# Redesigning a Nanobody Against a Helical Surface of a TetR-like Protein

The target is a TetR-like C-terminal domain-containing protein from *Micromonospora arborensis*, and the binder is a nanobody.

Target sequence: MYLHFPDKQALIETVKIEFFADLAQTLADVTRDAPHDPVAMLRAAGQAYLGFAAARPGHYALMFHTARAEGTDTPNNVRAAGMDAFHQLVALAEAVVGEADAHDAATNLWLALHGRVSIRRTMPWFPMPDDATYVRDQVDALVHRSTR

Starting binder sequence: DVQLVESGGGLVQPGGSLRLSCAASGRTSSRKIMGWFRQAPGKAREFVVAIDLYGFTIDAVSLEGRFTISRDNAKNTVYLQINSLRPEDTAVYYCASGRYWRFITNEEIERIAYWGQGTLVTVSS

The two are predicted to dock like this:
């Protein structure tokens, strides 16, 4: 089967929506078999994120390719898909840090995960701790900030 | 279960302004995104604007920025400010809420979203 795309940009938008939906599902699946421990689930989500990016590095790069800084010009369906994926992470963070801090915690974790993926792609020679250590350290920082 | 109660509709002159309100009650996870759709006579219901709990908004490009949404989380209320009203803005305006942003772009999302009963805005000239 093939899809009719009026131009290259429309194809790129469709692909981005599918990848964001796949990411959202990957994060949502973390709760399926996880223990009732919110910190363990957030660590599992962080590792699932890194695994998602590592399994499909070209797809991951396309999700975040913005050579023209697409900000407010990003199509609404792409923005909606991205926000739905982010909200999966917010929900997991909320169980750890509470509602008031959940958005900031999820943002900080996402930036840390994305930054790691980005640097490993562009500077593969740069020494970093392994994925499990990195994720644990980032999540533990969030727990420490939440004060209990 | 979520309940949505709109208010603020009415008759206005072209160039005027209206502020619609939508008060929500019920399960927070089912109203993480709230927004407005409208249906003009003889037309399909169309997306206007939505906002999430954190203040991110998505609006229909064709409305030229005349529609501004805001949210008061303490009151569980969203507002729609409509400026520079035109006769083509005449429609029933519906408040809607949902768990996922994708409800704004998918017809099946109407099955998973909660809807208010609508408030009529008439722009007479």
């Amino acid at each position: 089967m093939y899809l009719h795309f009026p131009d290259k940009q429309a194809l790129i938008e469709t692909v981005k929506i599918e990848f964001f939906a796949d990411l959202a599902q990957t994060l949502a699946d973390v709760t399926r078999d996880a223990p009732h421990d919110p910190v363990a689930m957030l660590r599992a989500a962080g590792q699932a994120y890194l695994g998602f990016a590592a399994a499909r590095p070209g797809h991951y790069a396309l999700m975040f390719h913005t050579a023209r800084a697409e900000g407010t010009d990003t199509p609404n369906n792409v923005r909606a898909a991205g926000m739905d994926a982010f909200h999966q992470l917010v929900a997991l963070a909320e169980a750890v840090v509470g509602e008031a801090d959940a958005h900031d915690a999820a943002t900080n974790l996402w930036l840390a995960l994305h930054g790691r993926v980005s640097i490993r792609r562009t500077m593969p020679w740069f020494p970093m701790p392994d994925d499990a250590t990195y994720v644990r350290d980032q999540v533990d920082a969030l727990v420490h900030r939440s004060t209990r | 279960d979520v309940q949505l109660v709109e208010s603020g509709g009415g008759l206005v002159q072209p160039g005027g302004s209206l502020r619609l309100s939508c008060a929500a009650s019920g399960r927070t996870s089912s109203r993480k995104i709230m927004g407005w759709f409208r249906q003009a006579p003889g037309k399909a219901r169309e997306f206007v604007v939505a906002i999430d709990l954190y203040g991110f908004t998505i609006d229909a490009v064709s409305l030229e920025g005349r529609f501004t949404i805001s949210r008061d989380n303490a009151k569980n209320t969203v507002y729609l400010q409509i400026n520079s009203l035109r006769p083509e803005d005449t429609a029933v305006y519906y408040c809607a809420s949902g768990r996922y942003w994708r409800f704004i772009t998918n017809e099946e999302i109407e099955r998973i979203a909660y809807w208010g009963q609508g408030t009529l805005v008439t722009v007479s000239s």

Residues are numbered sequentially along each chain, so the binder's numbers do not follow an antibody numbering scheme. Nobody measured binding here: the structures and the outcomes both come from a structure prediction model.

The nanobody sits on a surface built from target helices. Its CDR2 supplies D52, which hydrogen-bonds to and packs against target H87; Y54, against V90 and H103; F56, against M83 and H103; and I58, against N76, R79 and A80. The backbones of T57 and D59 hydrogen-bond to R79 and N76. From CDR3, W101 packs on A80 and M83, while R102 forms a salt bridge with D84. The backbones of both residues also hydrogen-bond to D84. I104 rests on A80 and T105 on N77. The target therefore offers small apolar patches, a histidine and an acidic residue side by side.

Each round below applies one or two substitutions to the parent, the best design so far.

## 1. I58F + W101K

This round changed I58 in CDR2 to phenylalanine and W101 in CDR3 to lysine. The pair was predicted to be strongly harmful, and the parent was kept. In the parent, I58 packed on N76, R79 and A80, and W101 covered A80 and M83. The model could not place the variant reliably, so its new contacts are unknown. Lysine gives up tryptophan's broad aromatic surface over an apolar patch, which may have contributed, but the pair cannot be separated here.

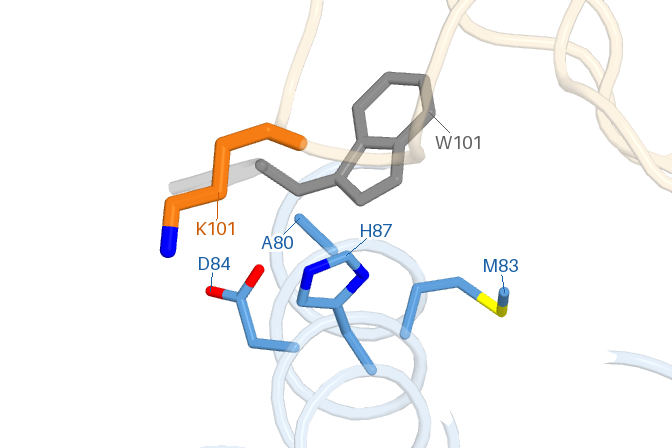
Close-up of W101K near target residues A80, M83, D84 and H87, with the old side chain in gray, the new one in orange and the target's residues in blue. In every panel, a dashed line is a polar contact in that particular model; a bond that most other predictions lack is treated as absent in the text.

## 2. R102L

The next substitution replaced the charged R102 of CDR3 with leucine. It ranked better than the parent and became the new parent. R102 had paired its positive charge with the target's D84. L102 lost that salt bridge but packed on A80 and A81, while its backbone kept the hydrogen bond to D84. Binder residue Y100 also came to pack on D84. A likely reason for the predicted gain is that an apolar side chain suits the two alanines better than a charged one does.

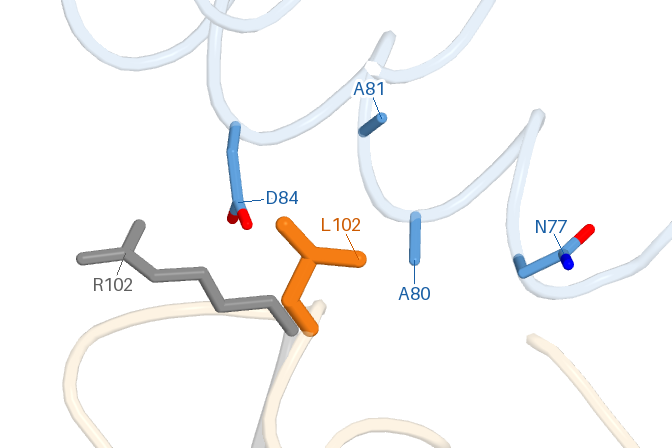
Close-up of R102L with target residues N77, A80, A81 and D84.

## 3. D52Q

Here D52, in CDR2, became glutamine, which is similar in character but uncharged and slightly longer. Predicted affinity fell sharply, and the parent stayed in place. D52 had both hydrogen-bonded to H87 and packed against it. With glutamine, the model no longer settled on a trustworthy arrangement. Glutamine can still hydrogen-bond, so the loss may reflect the missing negative charge beside the histidine, or the change in size.

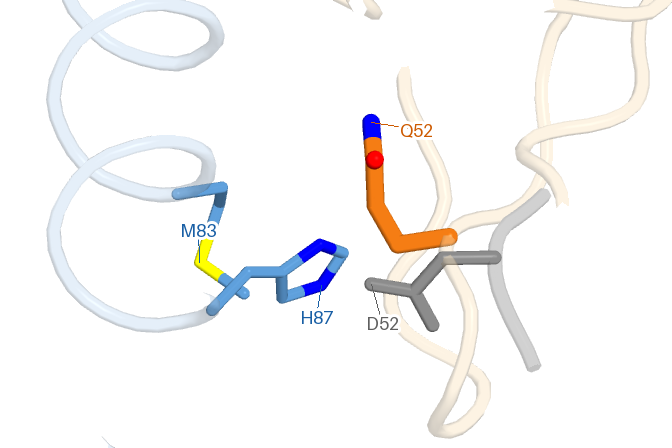
Close-up of D52Q, laid onto the earlier design's pose, with target residues M83 and H87.

## 4. I33Q

I33 lies in CDR1, and this round exchanged its apolar side chain for polar glutamine. The variant was much less likely to bind, by the model, so I33 was retained. The parent's I33 made only marginal contact with target H87, and no dependable pose was available for Q33. So small a contact does not explain so large a predicted loss.

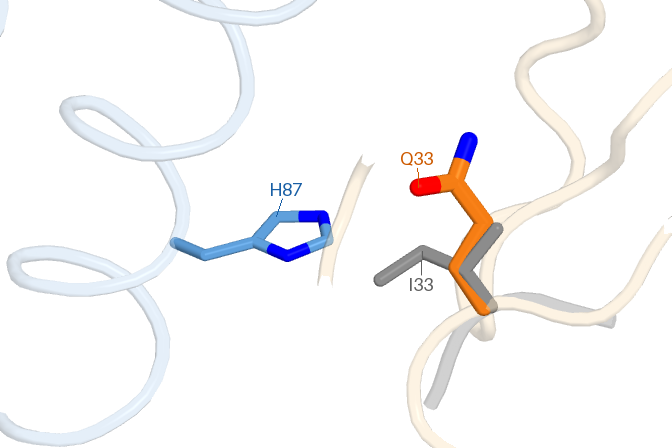
Close-up of I33Q, laid onto the earlier design's pose, with target residue H87.

## 5. S30R + L102I

Two loops changed together: S30 in CDR1 became arginine, and L102 in CDR3 became isoleucine. The pair was predicted to be a large help, and both substitutions were carried forward in the new parent. S30 had no lasting contact with the target, while R30 came marginally close to E99, a residue of opposite charge. I102 packed on N77 instead of A80 and A81, and its backbone still hydrogen-bonded to D84. Nearby, T105 gained a hydrogen bond to N77 and shifted its packing from N77 to A80, and N106 also hydrogen-bonded to N77. The richer set of contacts around N77 may account for part of the gain, but the round does not show how much each substitution contributed.

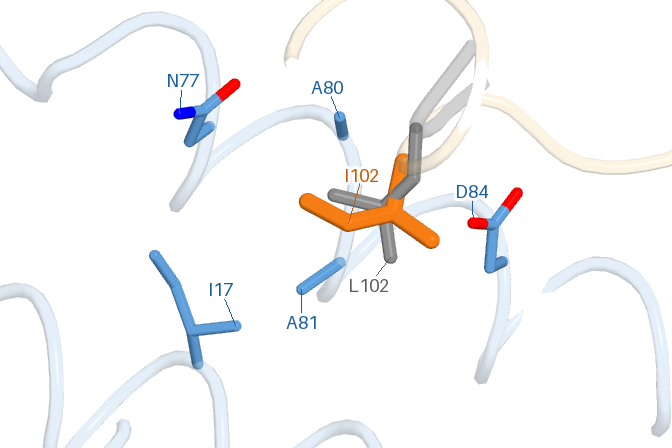
Close-up of L102I with target residues I17, N77, A80, A81 and D84.

## 6. D52I + L53S

This round altered neighbors in CDR2, turning D52 into isoleucine and L53 into serine. The double variant ranked far worse, and neither substitution was kept. The parent's D52 hydrogen-bonded to and packed on H87, while L53 packed on E99. The variant had no reliable predicted pose. Isoleucine cannot replace the aspartate's charge or its side-chain hydrogen bonding, a plausible source of harm that fits the D52Q result. The share due to L53S remains unknown.

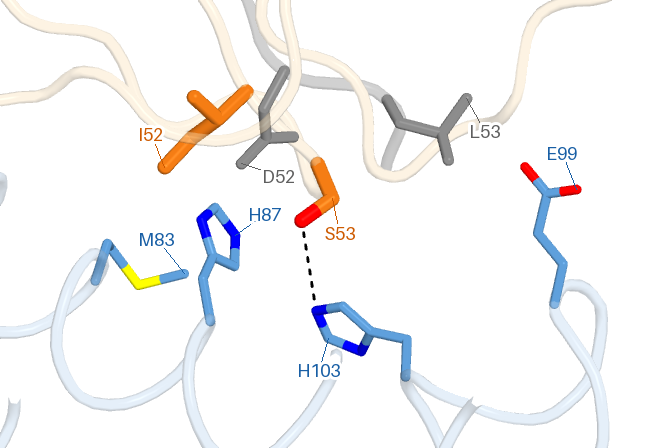
Close-up of D52I + L53S with target residues M83, H87, E99 and H103.

## 7. W101F

W101, in CDR3, was replaced by phenylalanine, a smaller aromatic residue. The substitution was predicted to be harmful, though not drastically so, and tryptophan stayed. In the current parent, W101 packed on A80, with its backbone hydrogen-bonded to D84. F101 kept that hydrogen bond and touched A80, M83 and H87, while I102 added packing on A80. The contact list thus grew even as the ranking fell, so contacts alone do not explain the result. Phenylalanine's smaller surface is one possible reason.

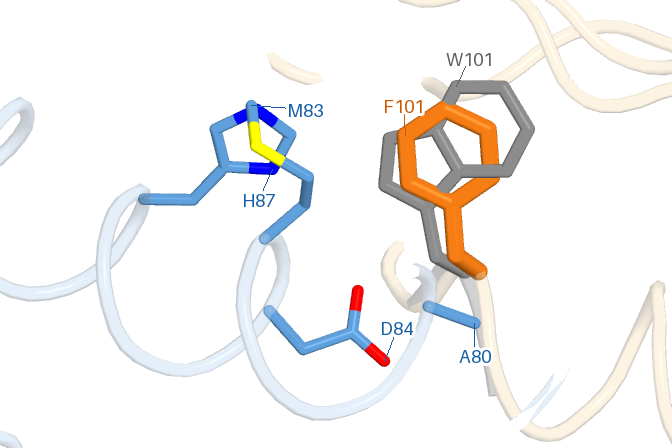
Close-up of W101F with target residues A80, M83, D84 and H87.

## 8. Y54F + R99L

Y54 in CDR2 lost its hydroxyl by becoming phenylalanine, and R99 in CDR3 lost its charge by becoming leucine. Together they brought a predicted loss, so the parent was unchanged. Y54 had packed on V90 and H103; F54 held both contacts and added H87. Residue 99 stayed at the edge of D84 in either form. The listed contacts therefore do not account for the drop. Losing arginine's positive charge near acidic D84 may matter, as may losing the tyrosine hydroxyl, and the round cannot choose between them.

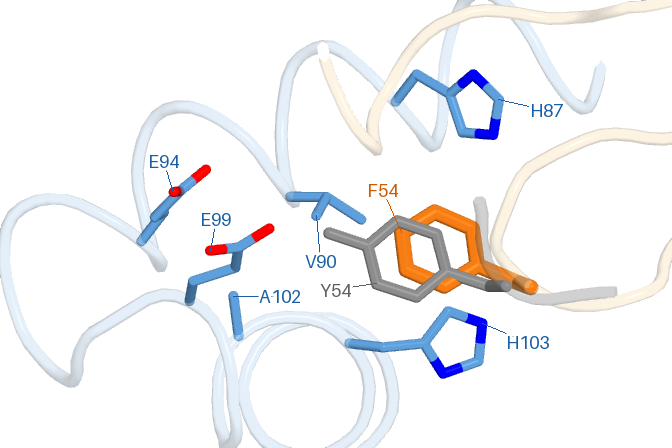
Close-up of Y54F with target residues H87, V90, E94, E99, A102 and H103.

## 9. F56L

This single substitution in CDR2 exchanged the aromatic F56 for leucine. Predicted affinity dropped a long way, and F56 was kept. In the parent, F56 packed on R79 and M83; L56 held on to M83 but lost R79. Both side chains are apolar, so the likely cause is leucine's smaller, non-aromatic surface, which covers less of this part of the target.

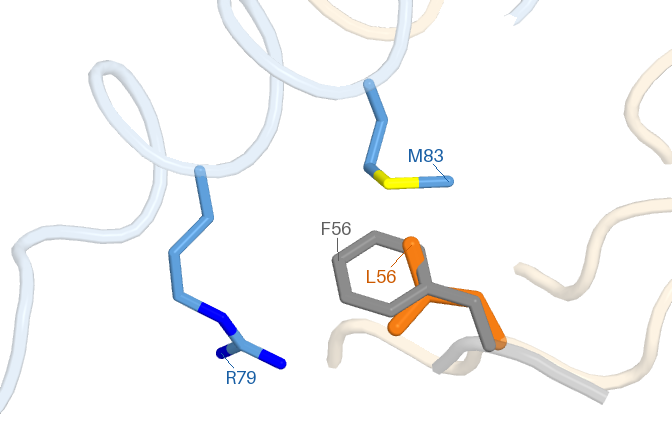
Close-up of F56L with target residues R79 and M83.

## 10. L53E + D59N

Both changes fell in CDR2: L53 became glutamate, and D59 became asparagine. The model judged the pair much less likely to bind, and the parent remained. L53 had packed on E99, whereas E53 only grazed H87. N59 kept the backbone hydrogen bond to N76 that D59 had made. Elsewhere, T57 lost its backbone hydrogen bond to R79, I102 moved from N77 to A81, and T105 exchanged its hydrogen bond to N77 for packing. Placing a negative charge near acidic E99 could be unfavorable, but the two substitutions were not tested apart.

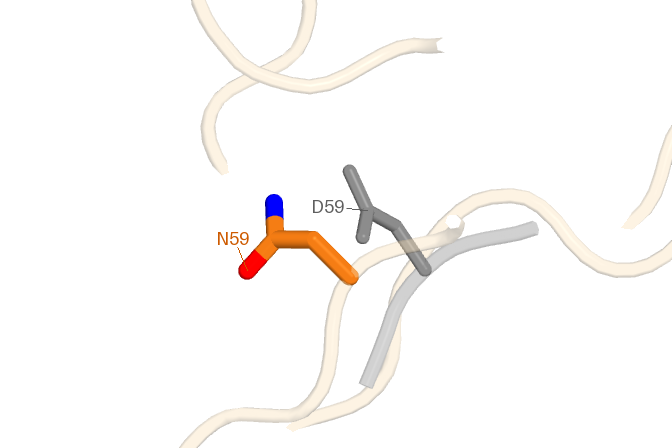
Close-up of D59N, where no target residue is near enough to be drawn.

## 11. R31A + T105Q

R31 in CDR1 was cut back to alanine, while T105 in CDR3 was lengthened to glutamine. This combination was predicted to be severely harmful and was not adopted. R31 had packed on E94 and formed a salt bridge with it; A31 had no lasting contact. Q105 packed on N77 but lost T105's hydrogen bond to N77 and its packing on A80. I102 also stopped packing on N77, and N106 lost its hydrogen bond there. The missing charge pair with E94 is a reasonable suspect, though the disturbance around N77 may have counted too.

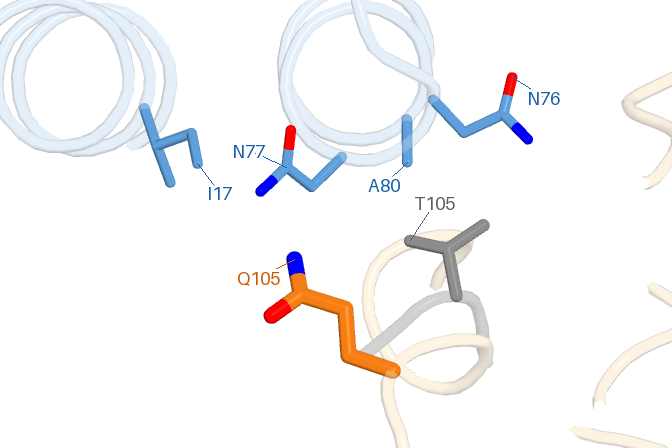
Close-up of T105Q with target residues I17, N76, N77 and A80.

## 12. L53V + Y100A

This round trimmed two side chains, L53 in CDR2 to valine and Y100 in CDR3 to alanine. The pair was predicted to be harmless, neither helping nor hurting noticeably, and the parent was retained. L53's packing on E99 disappeared, and Y100's packing on D84 shrank to a marginal touch. R31 gained packing on A91, which may have offset some of the loss. As a pair, at least, these trims cost little in the model.

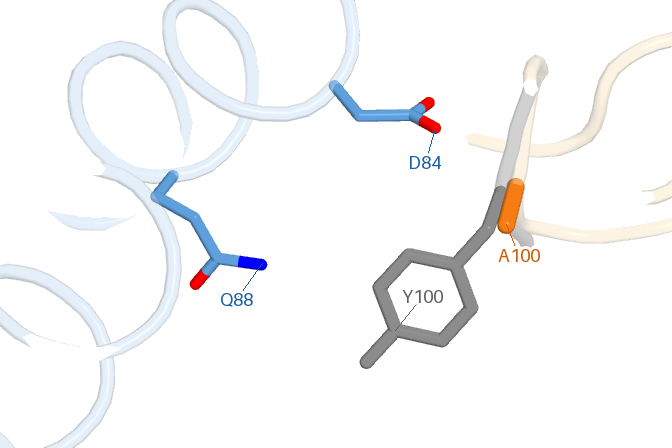
Close-up of Y100A with target residues D84 and Q88.

## 13. T105I

T105, in CDR3, became isoleucine, trading a hydroxyl for a larger apolar side chain. The variant ranked level with the parent, which stayed in place. T105 had hydrogen-bonded to N77 and packed on A80. I105 lost that hydrogen bond but packed on N76, N77 and A80. Meanwhile, I58 lost its packing on R79, and N106 its hydrogen bond to N77. The added apolar packing may have balanced the lost polar contacts.

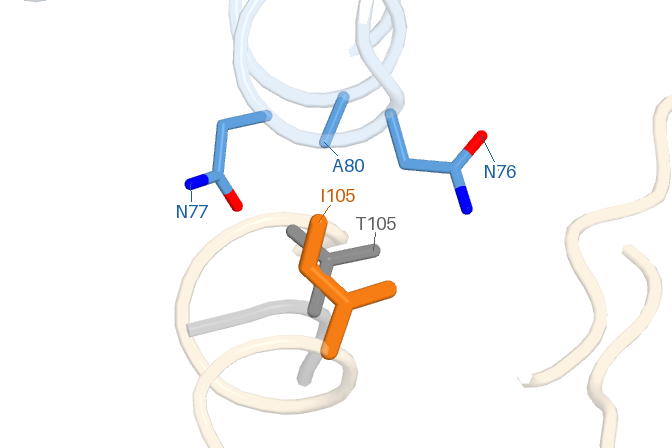
Close-up of T105I with target residues N76, N77 and A80.

## 14. D52K

At D52 in CDR2, lysine reversed the charge from negative to positive. A large predicted loss followed, and the aspartate was kept. D52's hydrogen bond and packing both involved H87, and the model gave no dependable placement for K52. The likely problem is the loss of a compact acidic group beside the histidine, in keeping with the earlier substitutions here.

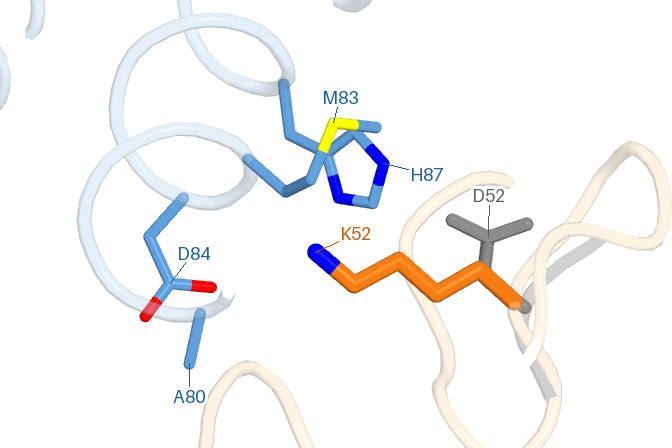
Close-up of D52K, laid onto the earlier design's pose, with target residues A80, M83, D84 and H87.

## 15. W101N

This substitution put asparagine, small and polar, in place of the CDR3 tryptophan W101. It ranked far below the parent and was dropped. W101 had packed on A80 and hydrogen-bonded to D84 through its backbone; the variant's pose was too uncertain to show whether either contact survived. Asparagine offers little apolar surface for A80, which probably contributed.

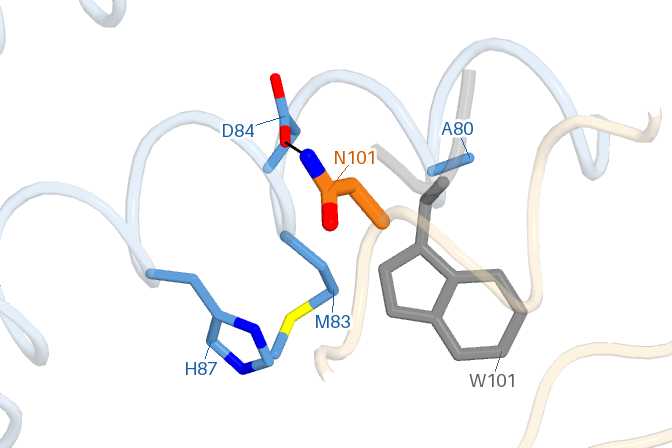
Close-up of W101N with target residues A80, M83, D84 and H87.

## 16. Y100F

Finally, Y100 in CDR3 became phenylalanine, which removed only its hydroxyl. The change was predicted to be neutral, so the parent was kept. Both Y100 and F100 packed on D84. The hydroxyl therefore seems to add little in the model, which agrees with the tolerance seen when Y100A was paired with L53V.

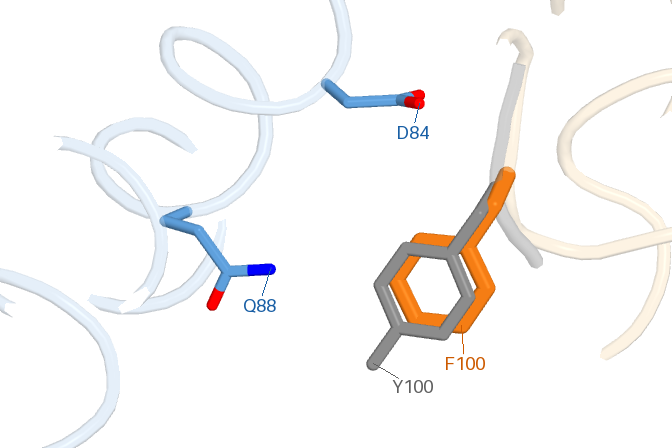
Close-up of Y100F with target residues D84 and Q88.

## The final design

The best design was the parent established in round 5. It differs from the starting binder at two positions, S30R and R102I, and is predicted to be far better than that start.

Final binder sequence: DVQLVESGGGLVQPGGSLRLSCAASGRTSRRKIMGWFRQAPGKAREFVVAIDLYGFTIDAVSLEGRFTISRDNAKNTVYLQINSLRPEDTAVYYCASGRYWIFITNEEIERIAYWGQGTLVTVSS

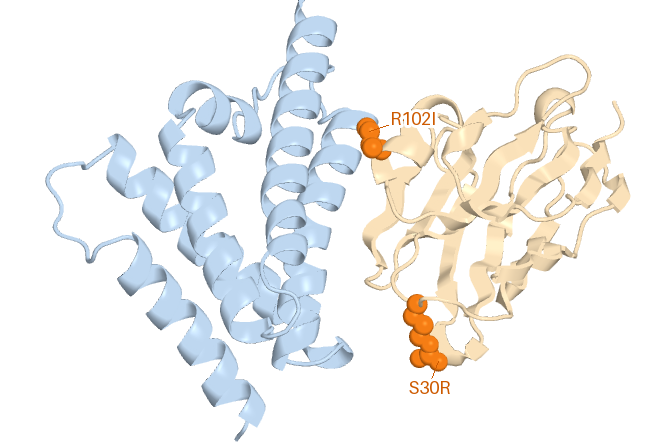
The whole final complex, with the target in pale blue, the binder in pale orange and the side chains that differ from the start, R30 and I102, as orange spheres.

## What this target wants from a binder

The predictions favor keeping a compact, negatively charged side chain at D52, facing target H87. Neutral glutamine and positive lysine were each strongly harmful alone, and isoleucine was harmful alongside L53S.

They also favor large aromatic side chains at two positions. At W101, over the A80 region, phenylalanine was worse and asparagine far worse; lysine also failed, though together with I58F. At F56, near R79 and M83, leucine was not enough. I33 is best left apolar on present evidence, although its slight contact with H87 does not explain why.

At position 102, beside N77, A80 and A81, an apolar side chain is preferred to arginine. Leucine improved on arginine, and isoleucine belonged to the stronger design, but its own effect was never separated from that of S30R.

Around the edge, the target's acidic residues E94 and E99 make positive charge in CDR1 reasonable. The support is tentative, since S30R and R31A were each tested with a partner. Likewise, a negative charge at position 53 looks risky near E99, but L53E was tried only with D59N. Y54 and R99 are safest left alone until they are tested separately.

Other positions appear more forgiving. Y100 accepted phenylalanine, and also alanine when paired with L53V. T105 accepted isoleucine, while glutamine there failed only in combination with R31A. In the model, then, this surface calls for an acid facing H87, broad aromatic cover, and an apolar residue at position 102. The changes to avoid first are loss of the charge at D52 and shrinkage of F56 or W101.